# Mutating a minibinder against a Streptomyces anti-sigma factor antagonist

Target, an anti-sigma factor antagonist from Streptomyces: MGTTADLSQGYRVIRATGELDILTTPLLAGKLAEAQRGNRIPYLVADLTDVTFMDCTALGPLCTTRARCLDRTGWLRLVYSGRAVGLLLRAVDLTGAFPRYATVDAARQGVASAGCH

Starting binder: MSLKDLLPPPVYRSILVKLFRAAAEFLRRGDSDFMLVVRFPAAAVYVDPEARRIFEEFLEEEVEDEEIREELRRAFREVGRASLRRLERAQQ

Backbone model:
Amino acid sequence: MGTTADLSQGYRVIRATGELDILTTPLLAGKLAEAQRGNRIPYLVADLTDVTFMDCTALGPLCTTRARCLDRTGWLRLVYSGRAVGLLLRAVDLTGAFPRYATVDAARQGVASAGCH
Amino acid sequence: MSLKDLLPPPVYRSILVKLFRAAAEFLRRGDSDFMLVVRFPAAAVYVDPEARRIFEEFLEEEVEDEEIREELRRAFREVGRASLRRLERAQQ
């Protein structure tokens, strides 16, 4: 059974672009909260492909949302290919909690990029 | 709103120290990725006396080279000032 077929009604994509810092994090937090509203299992993809800078203020909403999704047997998966997001996550030891997915399709399918480093 | 208001205190201290370590490592080897990790901790050190105290403890405990310590202090001060000016302009 493919996760893509099961997710047609219940997965959502939240996209961010540019810089994620103290000025823009409230918008991301709001989108994440809205995306997990309702009583269906929250399967969320945060597409950060076009994020050019991320500081740790964005980690709060991401971690909170991940925890809430997991409590409801869902998941939060991150799509990122920029050095900025990956570098931050590595520096603060969060690549285990947020493995890298190369595309939204890969994230839907649970196919992470090679991360055995 | 202060940066530490977005994170629980133990997580805030842990993240700061990890970013200080990353910044020091990139500075030692001349890695341009220094700018990607330094903006948040430098802003924190610039405005928050607690973050500044943690930074000085980090330098004393983990950075043996006095020249690198001074270079980090200078870089953090310059980046922190620039970050604050950027925030002030965005609020006007």

Every structure and outcome described here was predicted by computation, and none was measured.

## Helix 1 and the N-terminal loop

Step 1 was K18M, in the binder's helix 1, where the lysine lay against target V92 and formed a salt bridge with target D93. Predicted affinity fell, so the parent sequence was unchanged. Methionine kept the V92 contact but had no charge to offer D93, the likely cause.

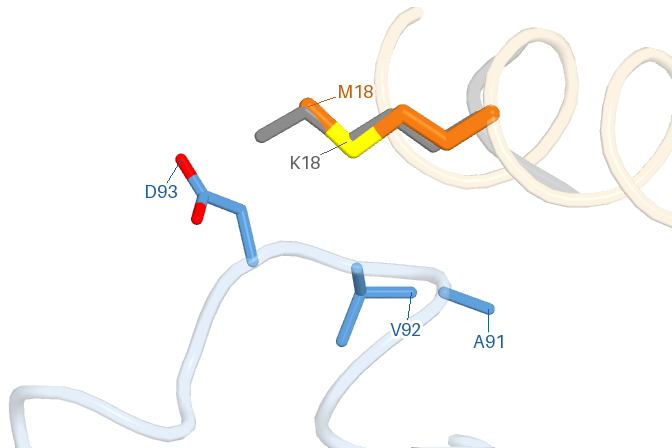
K18M, with the old side chain in gray, the new one in orange and target A91, V92 and D93 in blue. Each close-up shows one of several predicted models, with close polar atoms joined by dashes; the description keeps to bonds found in a majority of the models.

Step 2, L19A, shortened the next residue, which also rested on target V92. Computed binding went down sharply, and the mutation was dropped. The model could no longer place the binder reliably, suggesting that this leucine was a hydrophobic anchor too large for a methyl group to replace.

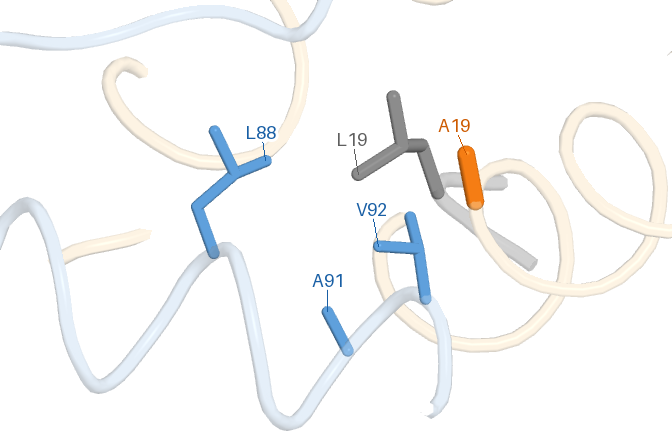
L19A near target L88, A91 and V92.

Step 3 combined L6A+L19P+R39S. In the parent sequence, L6 in the N-terminal loop touched target T57, L19 touched V92, and R39 in helix 2 met F53 and paired with E19. The variant was far less likely to bind, by the model, and was discarded. Again no dependable pose emerged. Proline probably disrupted helix 1, but the mutations could not be judged separately.

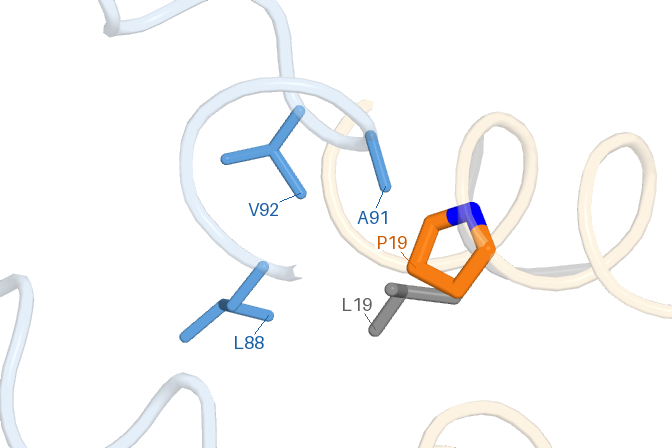
L19P, laid onto the earlier pose, with target L88, A91 and V92.

Step 4 tried L7Y at a loop residue that grazed target C56 and G60. Predicted affinity held about level, and leucine stayed. Tyrosine hydrogen-bonded to the backbone of both residues, perhaps only repaying the cost of taking those groups out of water.

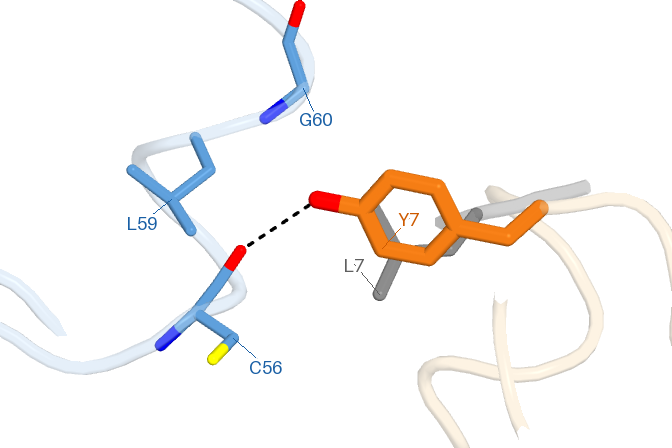
L7Y beside target C56, L59 and G60.

Step 5 was A22L+F76I+S83V. A22 in helix 1 brushed target A91, while the other two, in helix 4, had no lasting target contact. The variant was inferior by the score and was not kept. L22 settled against A91 and binder I15 reached target V92, but binder K18 and L19 lost their packing there. The leucine may have wedged helix 1 away, though the helix 4 mutations could also have contributed.

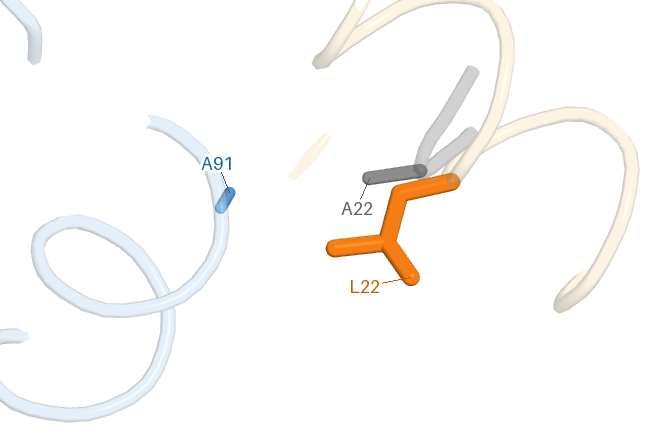
A22L next to target A91.

## Helices 1 and 2 along the target's L87 helix

Step 6, F26M, replaced a helix 1 ring that leaned on target L87. Predicted affinity rose, and this variant became the parent sequence. Methionine touched the same residue, so the contacts did not explain the gain. A slimmer, flexible side chain may have fitted more easily.

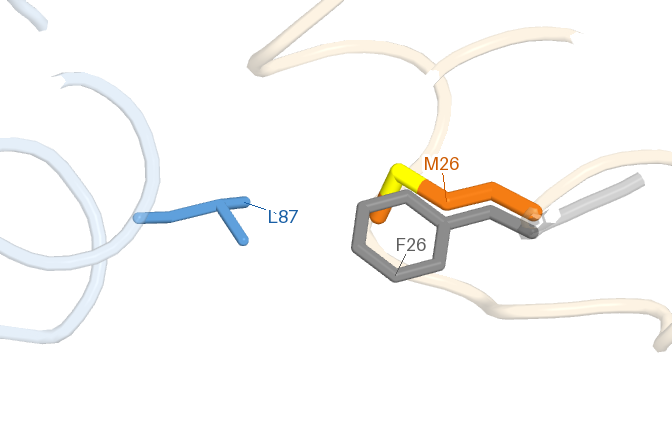
F26M beside target L87.

Step 7 made L36Q in helix 2, where leucine sat against target A84 and L87. The mutation was expected to reduce affinity and was left behind. Glutamine only skimmed target T52, F53, A84 and L87, and binder A90 replaced Q91 against target L23. A polar amide probably suited this largely nonpolar patch poorly.

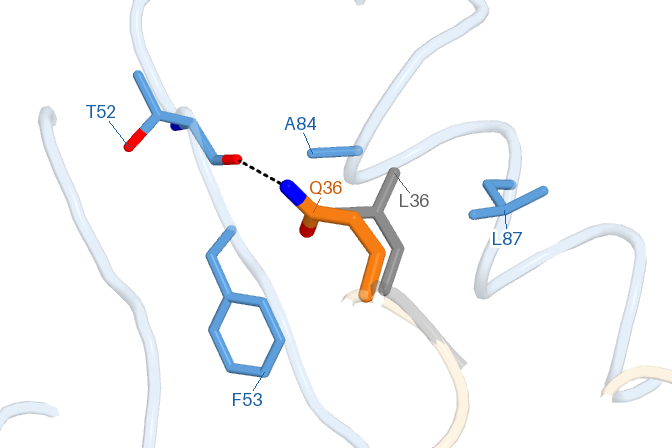
L36Q among target T52, F53, A84 and L87.

Step 8 paired I15V+K18N in helix 1. I15 had touched target C56, and K18 had held V92 and D93. Computed binding dropped steeply, leaving the parent sequence in place. V15 moved to V92, while N18 touched target A91 and hydrogen-bonded to its backbone. The D93 salt bridge vanished, as did packing by binder L19, D33 and Q91. The lost charge likely mattered, as in step 1, but the shorter residue at 15 may have added to the damage.

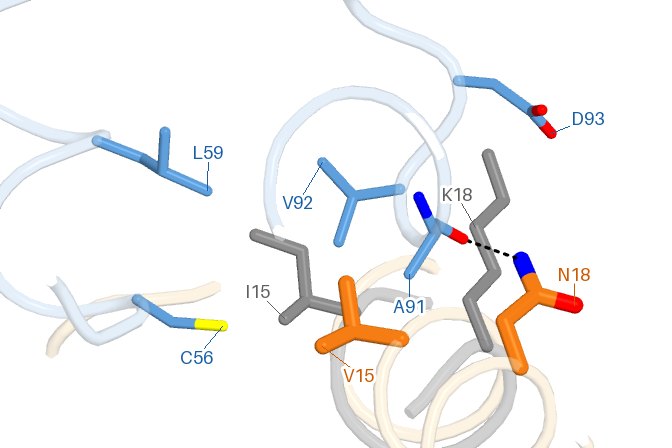
I15V+K18N with target C56, L59, A91, V92 and D93.

## Helix 4 and the target's E19 to L23 loop

Step 9 was E61R+L87I+E88R. The binder's L87, in helix 4, lay on target I22 and L23, whereas E61 (helix 3) and E88 (helix 4) had no steady partner on the target. The variant was superior by the score, and all three mutations were carried forward. I87 touched I22, and neither new arginine made a steady target contact. Binder R86 gained a salt bridge to target D21 and binder I15 reached V92, although binder Q91 left L23 and binder R29 neared the like-charged target R83. Added positive charge may have suited the acidic loop, but no mutation was tested alone.

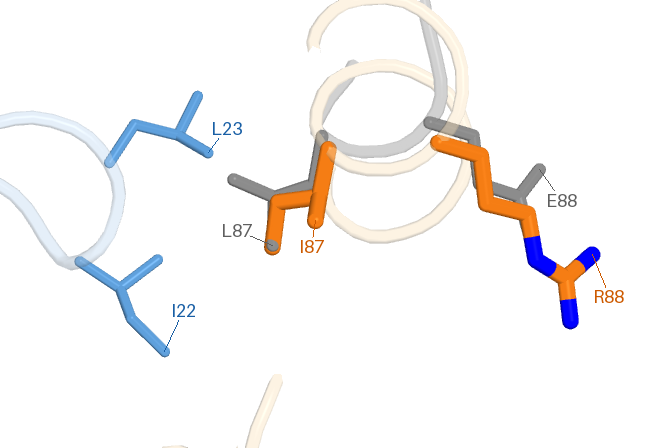
L87I and E88R, with target I22 and L23.

## Helix 2 between target F53 and L87

Step 10 introduced L36V+R39K. L36 had touched target A84 and L87, and R39 had rested on F53 while forming salt bridges with E19 and D21. Computed binding went up, making this the new parent sequence. V36 kept L87 and K39 kept F53, without the salt bridges. Binder L6 moved from target I22 to T25, I15 gained L59, and L19 gained C56. Binder M26 eased off target L87, and R29 drew away from R83. Smaller side chains may have let the binder seat differently, though this step could not apportion the credit.

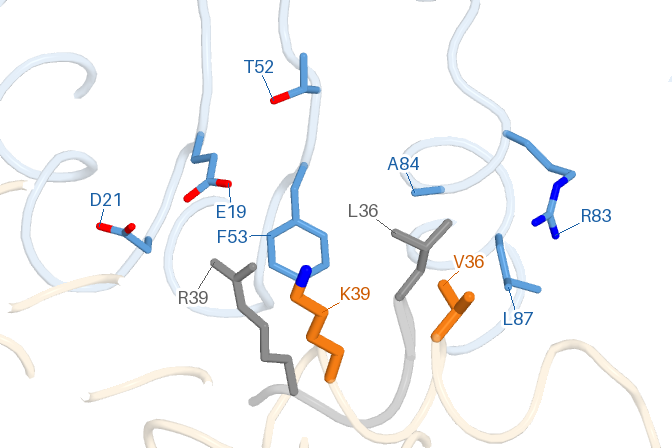
L36V+R39K with target E19, D21, F53, A84 and L87.

Step 11, K39T, shortened the residue lying on target F53. Predicted affinity fell, so lysine was retained. Threonine touched target D55 instead, and binder V36 picked up F53 and A84. Threonine probably lacked the reach to cover the ring, and it also removed a positive charge near acidic target residues.

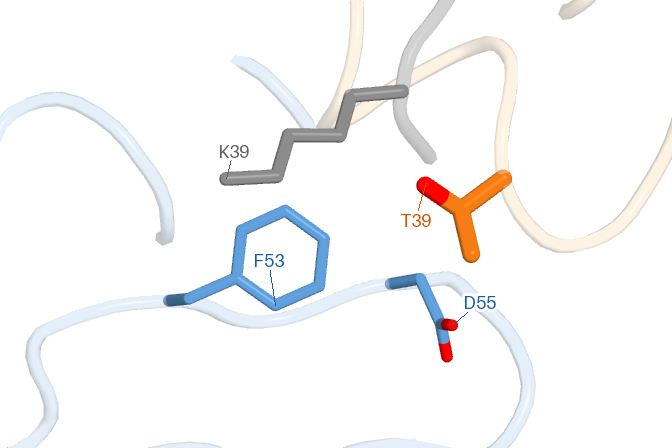
K39T near target F53 and D55.

Step 12 joined S14E+V36Q. S14 in helix 1 had no regular target contact, and V36 sat on target L87. By the model, the pair was much less likely to bind, and it was rejected. E14 stayed clear of the target, while Q36 touched target F53, A84 and L87 and hydrogen-bonded to the M54 backbone. Given step 7, glutamine was the likelier cause despite its extra contacts.

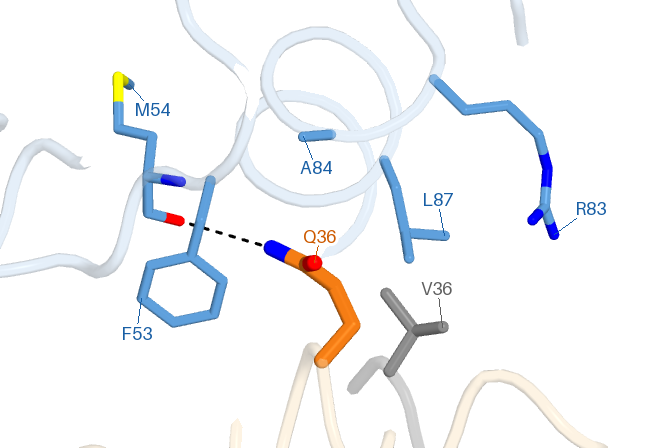
V36Q with target F53, M54, R83, A84 and L87.

Step 13 applied V36Q alone to that same valine on target L87. Predicted affinity fell a long way, and valine remained. Glutamine lay against target A84 and L87, and was enough to cause a large loss without S14E. Burying an amide on this nonpolar surface probably cost more than it returned.

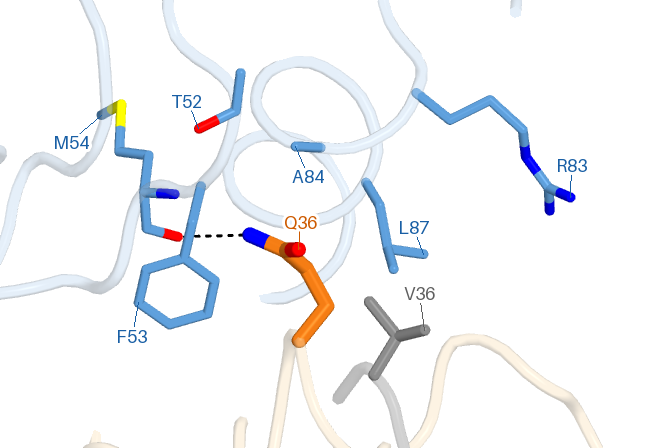
V36Q alone, near target F53, M54, A84 and L87.

## Both sides of the helix 1 and helix 2 face

Step 14, M26F, restored the original ring where methionine now only grazed target L87. The reversion was inferior by the score and was not adopted. Phenylalanine made fuller contact with L87, and the pose shifted: binder L6, I15 and L19 let go of target T25, L59 and L88, respectively, while binder L3 gained C56 and L6 gained G60. The result agreed with step 6, and the ring may have been too rigid for this spot.

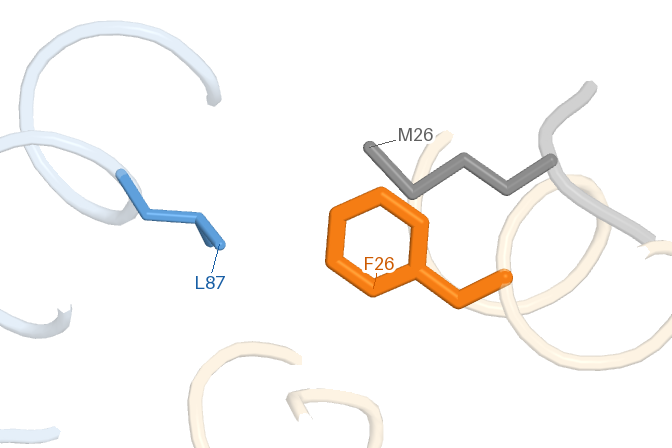
M26F beside target L87.

Step 15 was K39R, reverting the lysine on target F53. Computed binding was essentially unchanged, so the parent sequence stood. Arginine kept F53 and regained the salt bridges to target E19 and D21, with a pose shift like that in step 14. Either long, basic residue seemed to serve, which pointed to L36V as the main source of the gain in step 10.

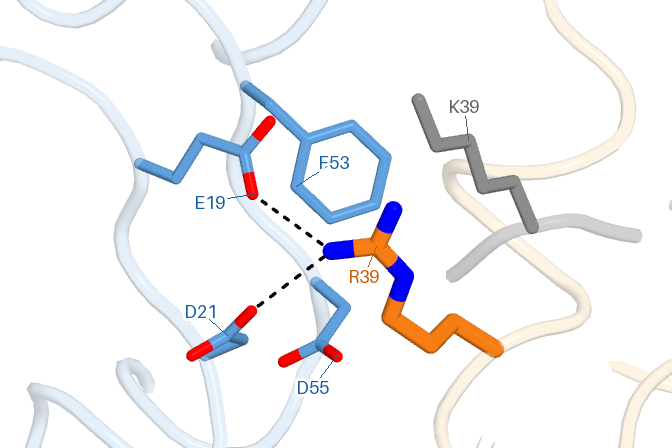
K39R with target E19, D21, F53 and D55.

Step 16 combined V36Q+Y46E in helix 2. V36 touched target L87, and Y46 had no consistent target contact. The pair was expected to reduce affinity greatly and was set aside. Q36 left L87 for target F53, M54 and A84, hydrogen-bonding to the backbone of the last two, while E46 found no partner. Those bonds apparently could not offset a polar residue at 36, and any cost of Y46E was not separated out.

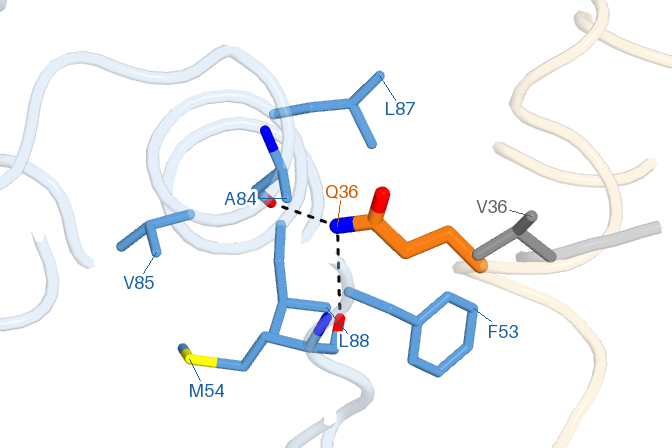
V36Q, with the old binder laid onto the new pose, among target F53, M54, A84, V85, L87 and L88.

Step 17 tried V17R at a helix 1 position without steady target contact. Predicted affinity stayed about the same, and the mutation was not taken up. Arginine did not engage the target either. The pose nevertheless shifted as in steps 14 and 15, so losing those T25, L59 and L88 contacts was not necessarily costly.

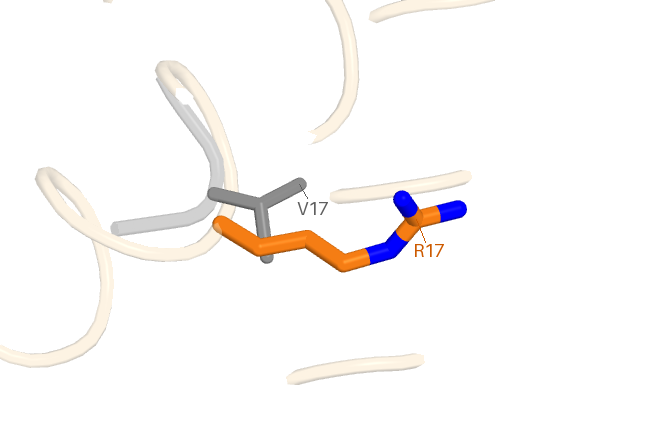
V17R, with no target residue close enough to be drawn.

## The interface as a whole

The best design came from step 10 and carried F26M+L36V+R39K+E61R+L87I+E88R. It was far superior to the start by the score, and its interface was predicted with confidence.

Final binder: MSLKDLLPPPVYRSILVKLFRAAAEMLRRGDSDFMVVVKFPAAAVYVDPEARRIFEEFLEREVEDEEIREELRRAFREVGRASLRRIRRAQQ

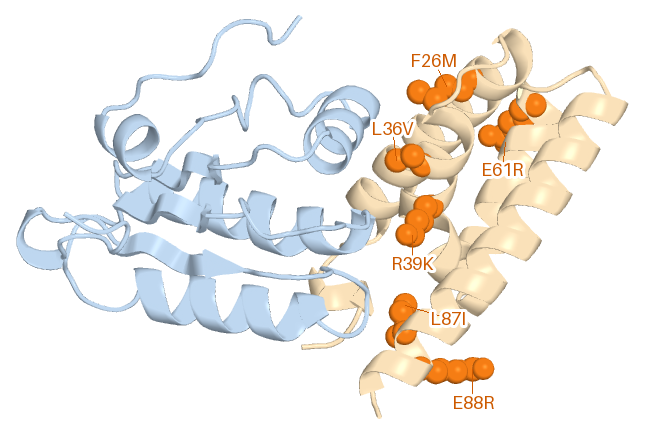
The final complex, with the target in pale blue, the binder in pale orange and the mutated side chains as orange spheres.

The predictions favored a hydrophobic center with charge pairs around it. Binder I15, L19, V37 and F40 covered target C56, L59, F53, L87, L88 and V92, and the L3, L6 and L7 loop lay across T57, G60, P61, T25 and P26. Binder D33 and R86 paired with target R83 and E19, although neither they nor V37 and F40 were mutated.

Among the tested binder positions, the model favored a full-sized leucine at 19, lysine at 18 for target D93, and methionine over phenylalanine at 26. It preferred a compact nonpolar residue at 36, and lysine or arginine at 39 over target F53. It disfavored shrinking 19, removing the charge at 18, shortening 39 to threonine and placing glutamine at 36. New hydrogen bonds or salt bridges did not by themselves raise predicted affinity.